# Designing a nanobody against acyl carrier protein

How does a binder grip a surface that is both acidic and greasy? On this acyl carrier protein from Bacillota, aspartates and glutamates sit right beside hydrophobic side chains. Covering the nonpolar patches risks stripping water from neighboring charges, a cost that needs repaying.

The target sequence: MTFDKLKAIIVEQFDVDEALVTPEADMQEDLGIDSLDVVDLIVIISEEFDIEIPDEAVDNIKTVGDIVAYIDSQQAE

The starting nanobody: DVQLVESGGGLVHPGGSLRLSCAASGRTSSLRTMGWFRQAPGKDREFVAAIRLILGRTYYADSVQGRFTISRDNDKNSVYLQMNSLKPEDTAVYYCAATYKLLSRFRAEKFAYWGRGTQVTVSS

Co-folded model of the target and the binder:
């Protein structure tokens, strides 16, 4: 499941409380992950999910669910 | 299978400067964070500075902010610690550390790879 894999990556990479990682969680307000952290995270995500992530994707990311939706859109089958 | 080798330690007078180097070898392409810790006799290993290797964002312990600068080369295989305005309390063994994790808190147990350390002594 995309969300479960992404949650595991976020918890491992940033050592955030697992209970706080929900699809509705705001990256900055709820998890303390700012826009530069998201850029670093997206590089890791592109490797893990074998996808390309355009530069403008960062500007459109506010929640964990935003990232899930983006990954799912790149892996549609 | 990452090896870290520190160099540049030594003896210096208070107010002096030293530049530490850490060369990484092995499977380095997946490293995300490199940094420096130090350990004075009888004390716990403490965080000094870190750099994230993707964007080059840097982080410093309060005790060294404004005096120390962490940097890297363009290929991310080496990091450096420029230490200025050195004080006797900076005396310690300095360790290079690296991990595959981004980290938001730079605790020693989160770093997977460690160098052997290099001695820095600040004394009259």
């Amino acid at each position: 499941m995309t969300f479960d894999k992404l949650k595991a990556i976020i918890v491992e990479q940033f050592d955030v409380d697992e209970a706080l990682v929900t699809p509705e969680a705001d990256m900055q307000e709820d998890l303390g992950i700012d826009s530069l952290d998201v850029v670093d995270l997206i590089v890791i995500i592109s490797e893990e999910f074998d996808i390309e992530i355009p530069d403008e994707a960062v500007d459109n990311i506010k929640t964990v669910g935003d990232i899930v939706a983006y990954i799912d859109s790149q892996q549609a089958e | 299978d990452v090896q870290l080798v520190e160099s540049g330690g030594g003896l210096v007078h208070p107010g002096g400067s030293l530049r530490l180097s850490c060369a990484a070898s092995g499977r380095t392409s997946s490293l995300r964070t490199m940094g420096w810790f130090r350990q004075a006799p009888g004390k716990d290993r403490e965080f000094v500075a870190a750099i994230r290797l993707i964007l080059g964002r840097t982080y410093y312990a309060d005790s060294v902010q404004g005096r120390f600068t962490i940097s890297r080369d363009n290929d991310k295989n080496s990091v450096y610690l420029q230490m200025n305005s050195l004080k006797p309390e900076d005396t310690a063994v300095y360790y290079c550390a690296a991990t595959y994790k981004l980290l938001s808190r730079f605790r020693a147990e989160k770093f997977a790879y460690w160098g052997r350390g290099t001695q820095v002594t600040v004394s009259s």

Numbering runs sequentially along each chain. Every structure and binding outcome here comes from computation, not measurement. Each variant is compared with the baseline, the best design so far.

At the start, the binder's CDR1 meets target Ile44 and Glu47. CDR2 faces the stretch from Asp34 to Val43, while CDR3 runs along Glu12 to Asp15 and reaches Asp40, Leu41 and Ile44.

## K101N+L102H

For K101N+L102H, predicted binding shows a loss relative to the baseline. In CDR3, Lys101 originally rests against target Glu12, and Leu102 nestles among Gln13, Phe14, Asp40, Leu41 and Ile44. The variant has no reliable placement. Polar histidine may suit that largely greasy spot poorly, though the edits are not separated here.

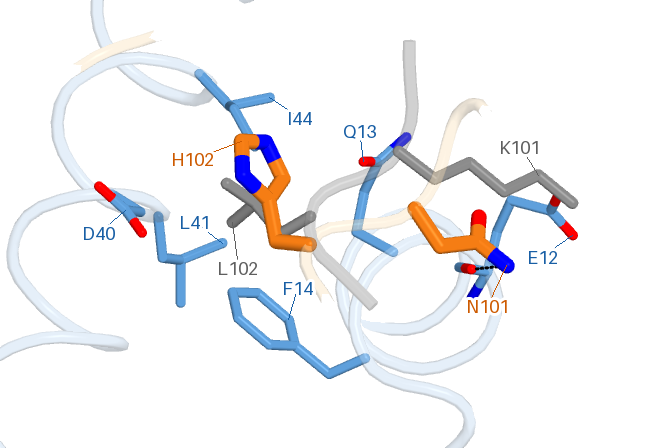
L102H and K101N near target Glu12, Phe14 and Ile44, with old side chains gray, new ones orange and target residues blue. Only one of the repeated predictions is pictured each time, with dashes for its possible hydrogen bonds; some don't hold up in repeat predictions, and the text doesn't count them.

## L55F+Y59K+K101N

With L55F+Y59K+K101N, the binder is expected to hold the target about as before. In CDR2, Phe55 keeps leucine's contacts with target Val39 and Asp40 and adds Val43, while Lys59 loses tyrosine's faint touch on Asp37. Asn101 only grazes Glu12 and Gln13. Since K101N is tolerated here, suspicion for the previous loss shifts toward L102H.

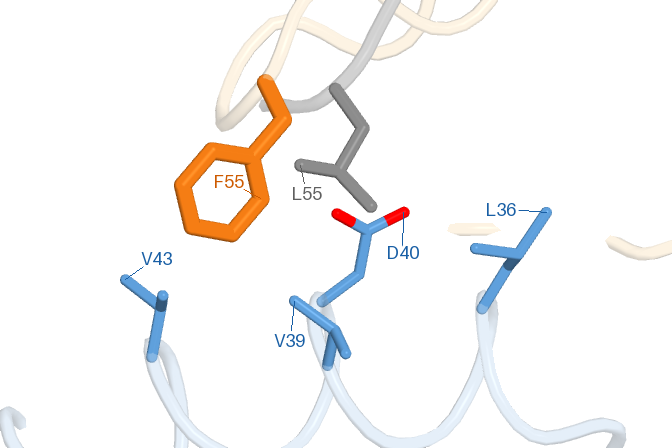
L55F beside target Leu36, Val39, Asp40 and Val43.

## R52D+I54N+Y100S

The R52D+I54N+Y100S variant is a worse predicted binder than the baseline. In the baseline's CDR2, Arg52 forms salt bridges with target Asp37 and Asp40, and Ile54 leans on Val43; Tyr100 in CDR3 skims Gln13. The variant's position is uncertain. Placing an aspartate opposite aspartates plausibly causes repulsion, but the other edits may contribute.

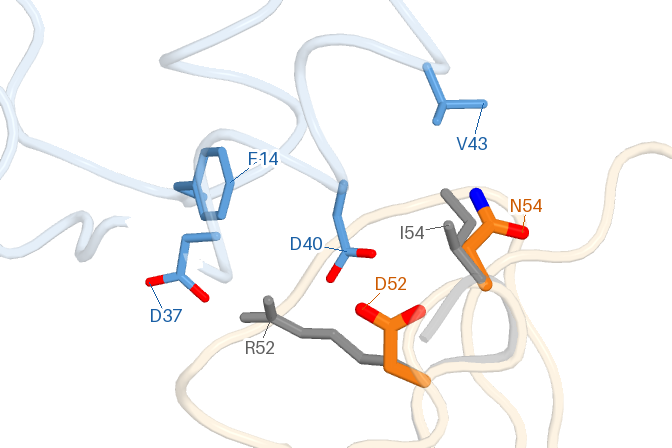
R52D and I54N, overlaid on the earlier design's pose, near target Asp37, Asp40 and Val43.

## R52H+R107H

The computed effect of R52H+R107H on binding is detrimental. The edits remove the arginines that pair with target Asp37 and Asp40 from CDR2 and with Asp15 from CDR3, and no dependable pose emerges. Histidine is shorter and mostly uncharged at neutral pH, so it is probably a weak substitute in at least one place.

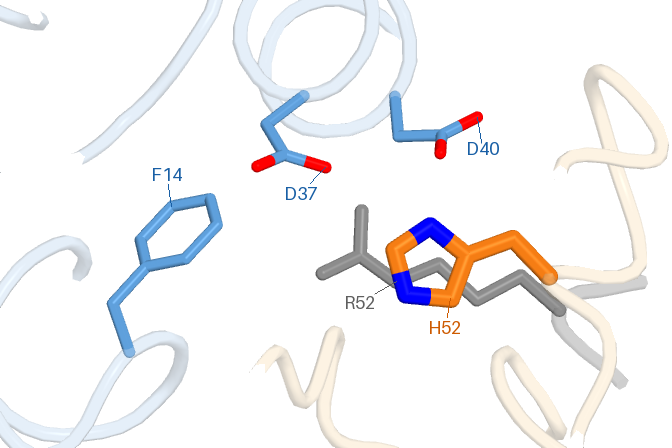
R52H near target Phe14, Asp37 and Asp40.

## I54F+R57N

For I54F+R57N, we'd expect weaker binding than the baseline's. In CDR2, Ile54's contact with target Val43 is entrusted to a bulkier ring, and Arg57, partner to Asp34 and Asp37, becomes neutral. The binding arrangement is left unresolved. Crowding, lost charge pairing or both could be responsible.

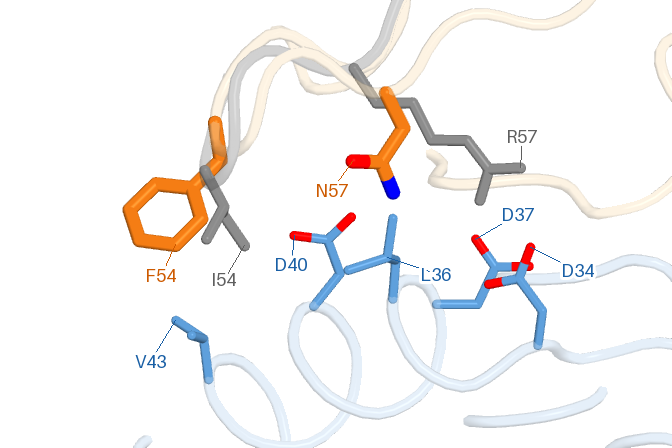
R57N and I54F near target Asp34, Asp37 and Val43.

## R32V+L55K

Relative to the baseline, R32V+L55K improves predicted binding. In CDR1, Val32 gives up arginine's contact with target Ile44 and its salt bridge to Glu47, merely brushing Gln13. Lys55 lies against Val39 and Asp40 as leucine did, and binder Tyr100 gains a hydrogen bond to target Glu12.

Lysine may suit this mixed surface because it offers a hydrocarbon stem with a positive tip, although neither edit can claim the gain alone. Both carry forward.

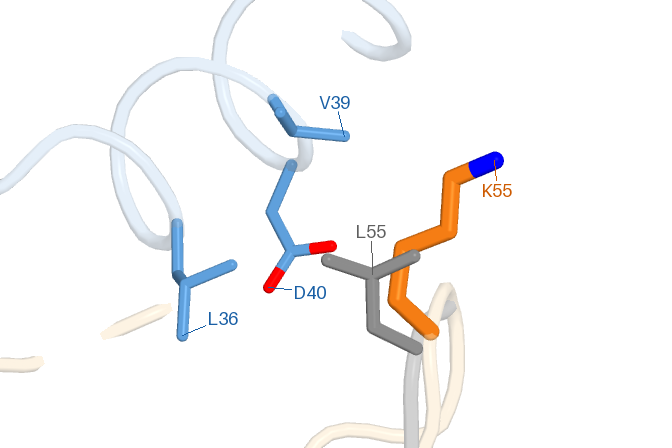
L55K beside target Leu36, Val39 and Asp40.

## S30G

For S30G, the prediction is parity with the baseline. Neither serine nor glycine at this CDR1 position keeps a steady contact with the target. Binder Tyr100 loses its hydrogen bond to target Glu12 at no apparent cost, suggesting that bond matters little. Ser30 stays.

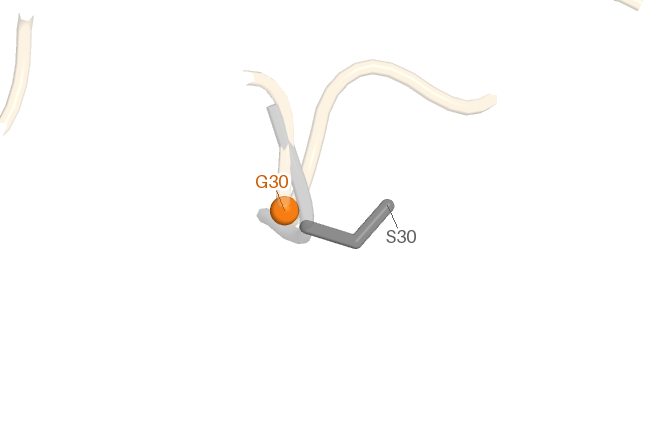
S30G, with no target residue close enough to draw.

## V32Y+Y59I+Y100R

With V32Y+Y59I+Y100R, the binder is predicted to grip the target more tightly. Tyr32 settles against target Gln13 and Ile44, where valine made only a glancing contact with Gln13. Ile59 drops the hydrogen bond that tyrosine makes to Asp37 in the baseline. Arg100 keeps a backbone hydrogen bond to Gln13 but loses the bond to Glu12, and binder Lys101 shifts from Glu12 to Gln13.

The ring's broader coverage and extra positive charge near an acidic target are both plausible contributors. All three edits join the baseline.

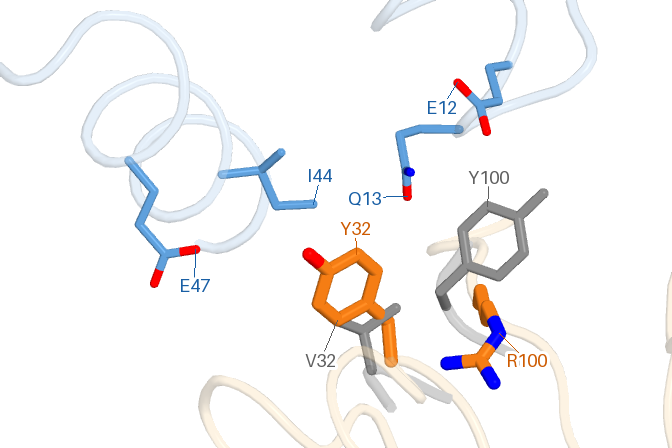
Y100R and V32Y near target Glu12, Gln13, Ile44 and Glu47.

## L103Q

The L103Q variant is modelled as a worse binder than the baseline. This CDR3 position hydrogen-bonds to target Gln13, backbone to backbone, with either side chain. Elsewhere, a salt bridge between binder Lys55 and target Asp55 disappears. The local contacts do not explain the loss.

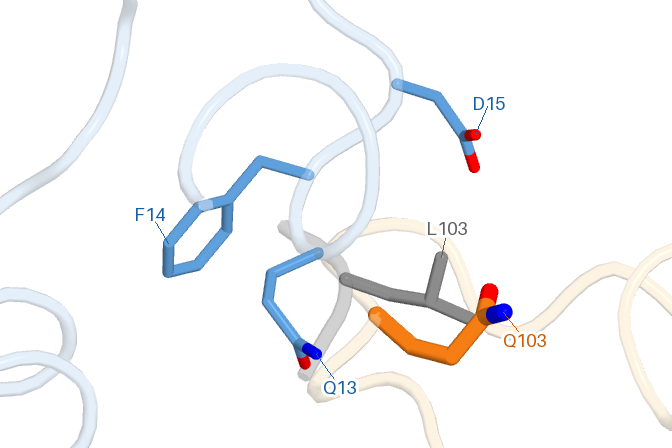
L103Q beside target Gln13, Phe14 and Asp15.

## L102G

The predicted effect of L102G on binding is severely detrimental. Leu102 hydrogen-bonds to target Gln13 through its backbone and fits against Gln13, Phe14, Asp40, Leu41 and Ile44. With glycine, the binder finds no convincing pose. Removing the side chain probably empties a hydrophobic anchor point and may also loosen the loop.

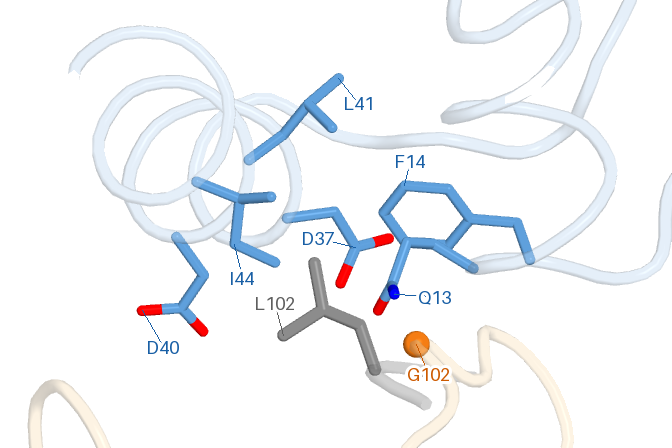
L102G, overlaid on the earlier design's pose, near target Phe14, Leu41 and Ile44.

## L102E

For L102E, we'd expect far weaker binding than the baseline's. Again, the complex cannot be placed reliably. Glutamate has roughly leucine's bulk, but would put a negative charge among target Phe14, Leu41 and Ile44, close to Asp40. Together with the glycine and histidine variants, this suggests the position needs both volume and nonpolar character.

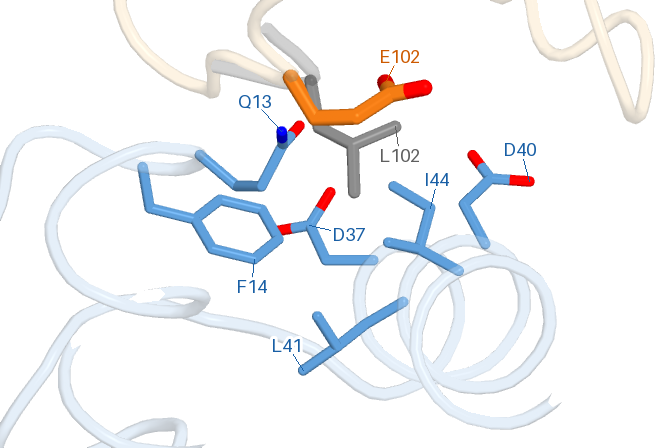
L102E, overlaid on the earlier design's pose, near target Phe14, Asp40, Leu41 and Ile44.

## S104L

Relative to the baseline, S104L makes a far better predicted binder. Ser104 in CDR3 only skirts target Phe14, Gly32 and Asp37, whereas leucine presses against Phe14 and Ile33. It likely buries nonpolar surface that small, polar serine leaves uncovered. Although binder Lys110 stops packing against target Asp15, this single edit delivers a large gain and is kept.

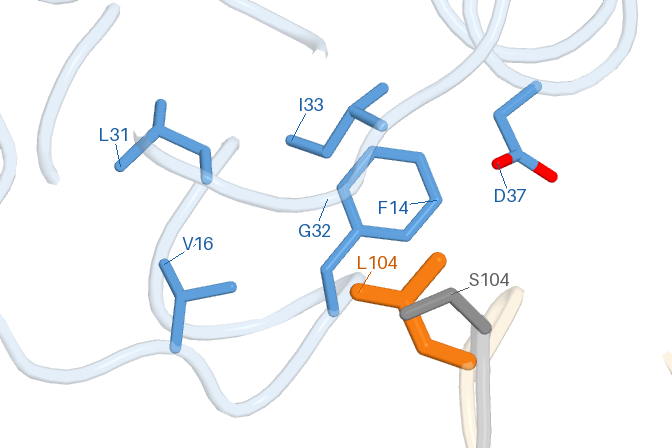
S104L near target Phe14, Gly32, Ile33 and Asp37.

## S30G, revisited

On the updated baseline, S30G again yields parity in predicted binding. The position has no lasting target contact with either residue, so there is probably little to gain or lose. Serine is retained.

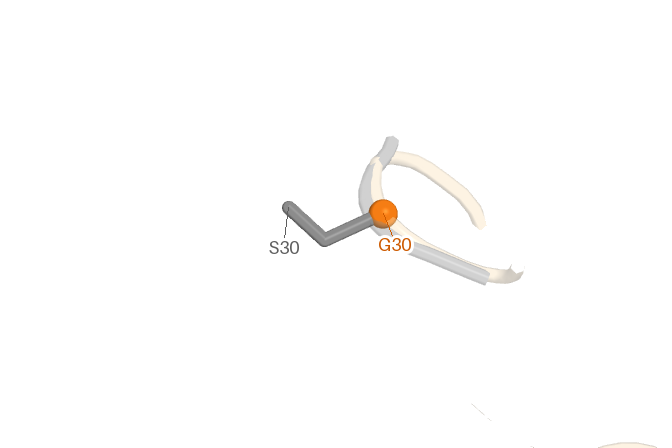
S30G in the updated design, with no target residue near enough to show.

## R57K+L104A

With R57K+L104A, the binder is expected to hold the target far less tightly. Lys57 preserves arginine's salt bridges to target Asp34 and Asp37 and its contact with Leu36. Ala104 loses leucine's fit against Phe14 and Ile33, just grazing Phe14 and Gly32. Binder Arg100 also loses its backbone bond to Gln13, while Arg107 and Lys110 gain contacts with target Asp15.

Lost packing at position 104 is the likelier cause, consistent with serine's showing there, but R57K is not tested alone.

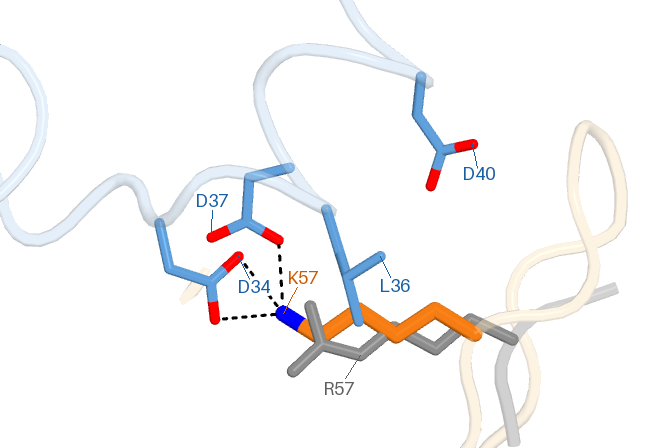
R57K near target Asp34, Leu36, Asp37 and Asp40.

## R100T+L103P

The R100T+L103P variant is a much worse predicted binder than the baseline. Both CDR3 positions lose their backbone hydrogen bonds to target Gln13 and keep only a faint touch. Binder Leu102 stops packing on Gln13, and target Asp40 loses its salt bridge with Arg52 and its backbone bond with Lys55.

Proline lacks an amide hydrogen and restricts the backbone, so it may distort the loop, though threonine could share the blame.

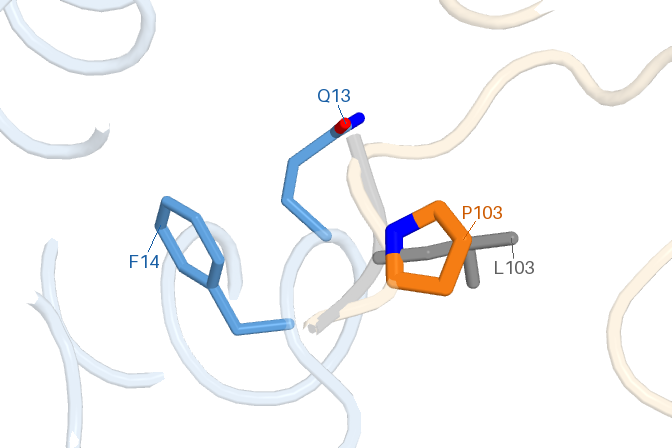
L103P beside target Gln13 and Phe14.

## L103F

The computed effect of L103F on binding is strongly detrimental. Phe103 retains the backbone bond to target Gln13 and adds contact with Asp15, but neighboring Leu102 loses touch with target Leu41. The ring may nudge that anchor out of place. Since glutamine also keeps the bond and fares worse, leucine's side chain may help shape the loop.

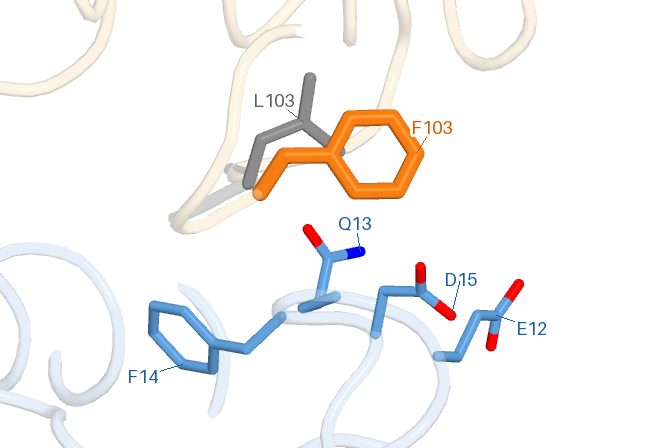
L103F near target Glu12, Gln13, Phe14 and Asp15.

## I54V+L104M

For I54V+L104M, we'd expect much weaker binding than the baseline's. Val54 still meets target Asp40 and Val43 but no longer reaches Ile44 as isoleucine does. Met104 touches Phe14 and Ile33, just like leucine. A shorter valine or more flexible methionine could loosen the fit, but these modest contact changes hardly explain so large a drop.

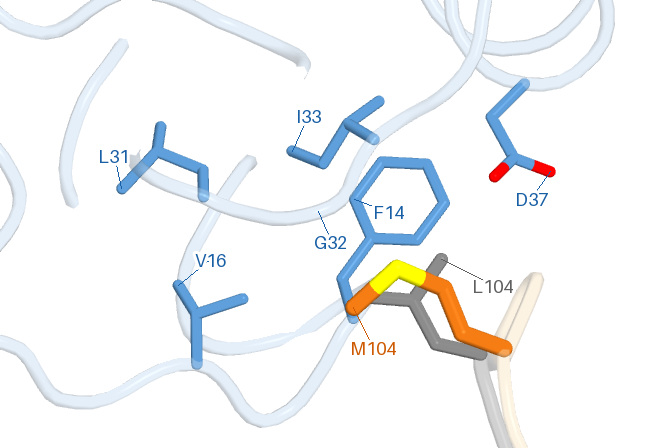
L104M near target Phe14, Leu31 and Ile33.

## What this target wants

The best design is the one reached with S104L, carrying R32Y+L55K+Y59I+Y100R+S104L relative to the start. Its predicted binding is far better than the starting nanobody's, and its modelled interface is moderately confident.

The final sequence: DVQLVESGGGLVHPGGSLRLSCAASGRTSSLYTMGWFRQAPGKDREFVAAIRLIKGRTIYADSVQGRFTISRDNDKNSVYLQMNSLKPEDTAVYYCAATRKLLLRFRAEKFAYWGRGTQVTVSS

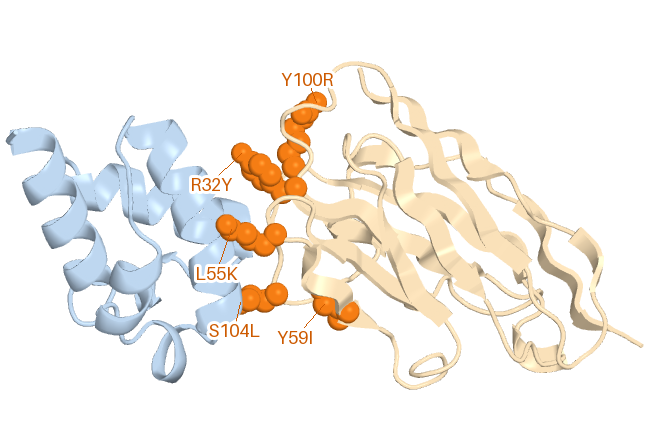
The final complex, with the target pale blue, the binder pale orange and side chains that differ from the start as orange spheres.

The predictions favor a hydrophobic center in CDR3: Leu102 against target Phe14, Leu41 and Ile44, and Leu104 against Phe14 and Ile33. Between them, leucine is the preferred residue at 103, in a stretch whose backbone hydrogen-bonds to target Gln13.

Around that center, they favor positive side chains facing acids: binder Arg52 and Arg57 opposite Asp34, Asp37 and Asp40, Lys55 along Val39 and Asp40, and Lys110 at Asp15. Binder Ile54 and Tyr32 add packing around target Ile44. Support for these positions is less direct, coming from contacts and combined edits.

The predictions argue against glycine or negative charge at binder position 102, small residues at 104, and glutamine or phenylalanine at 103. More tentatively, they discourage proline at 103, removing positive charge from 52 or 57, and assuming that similar hydrophobic residues are interchangeable at 54 and 104.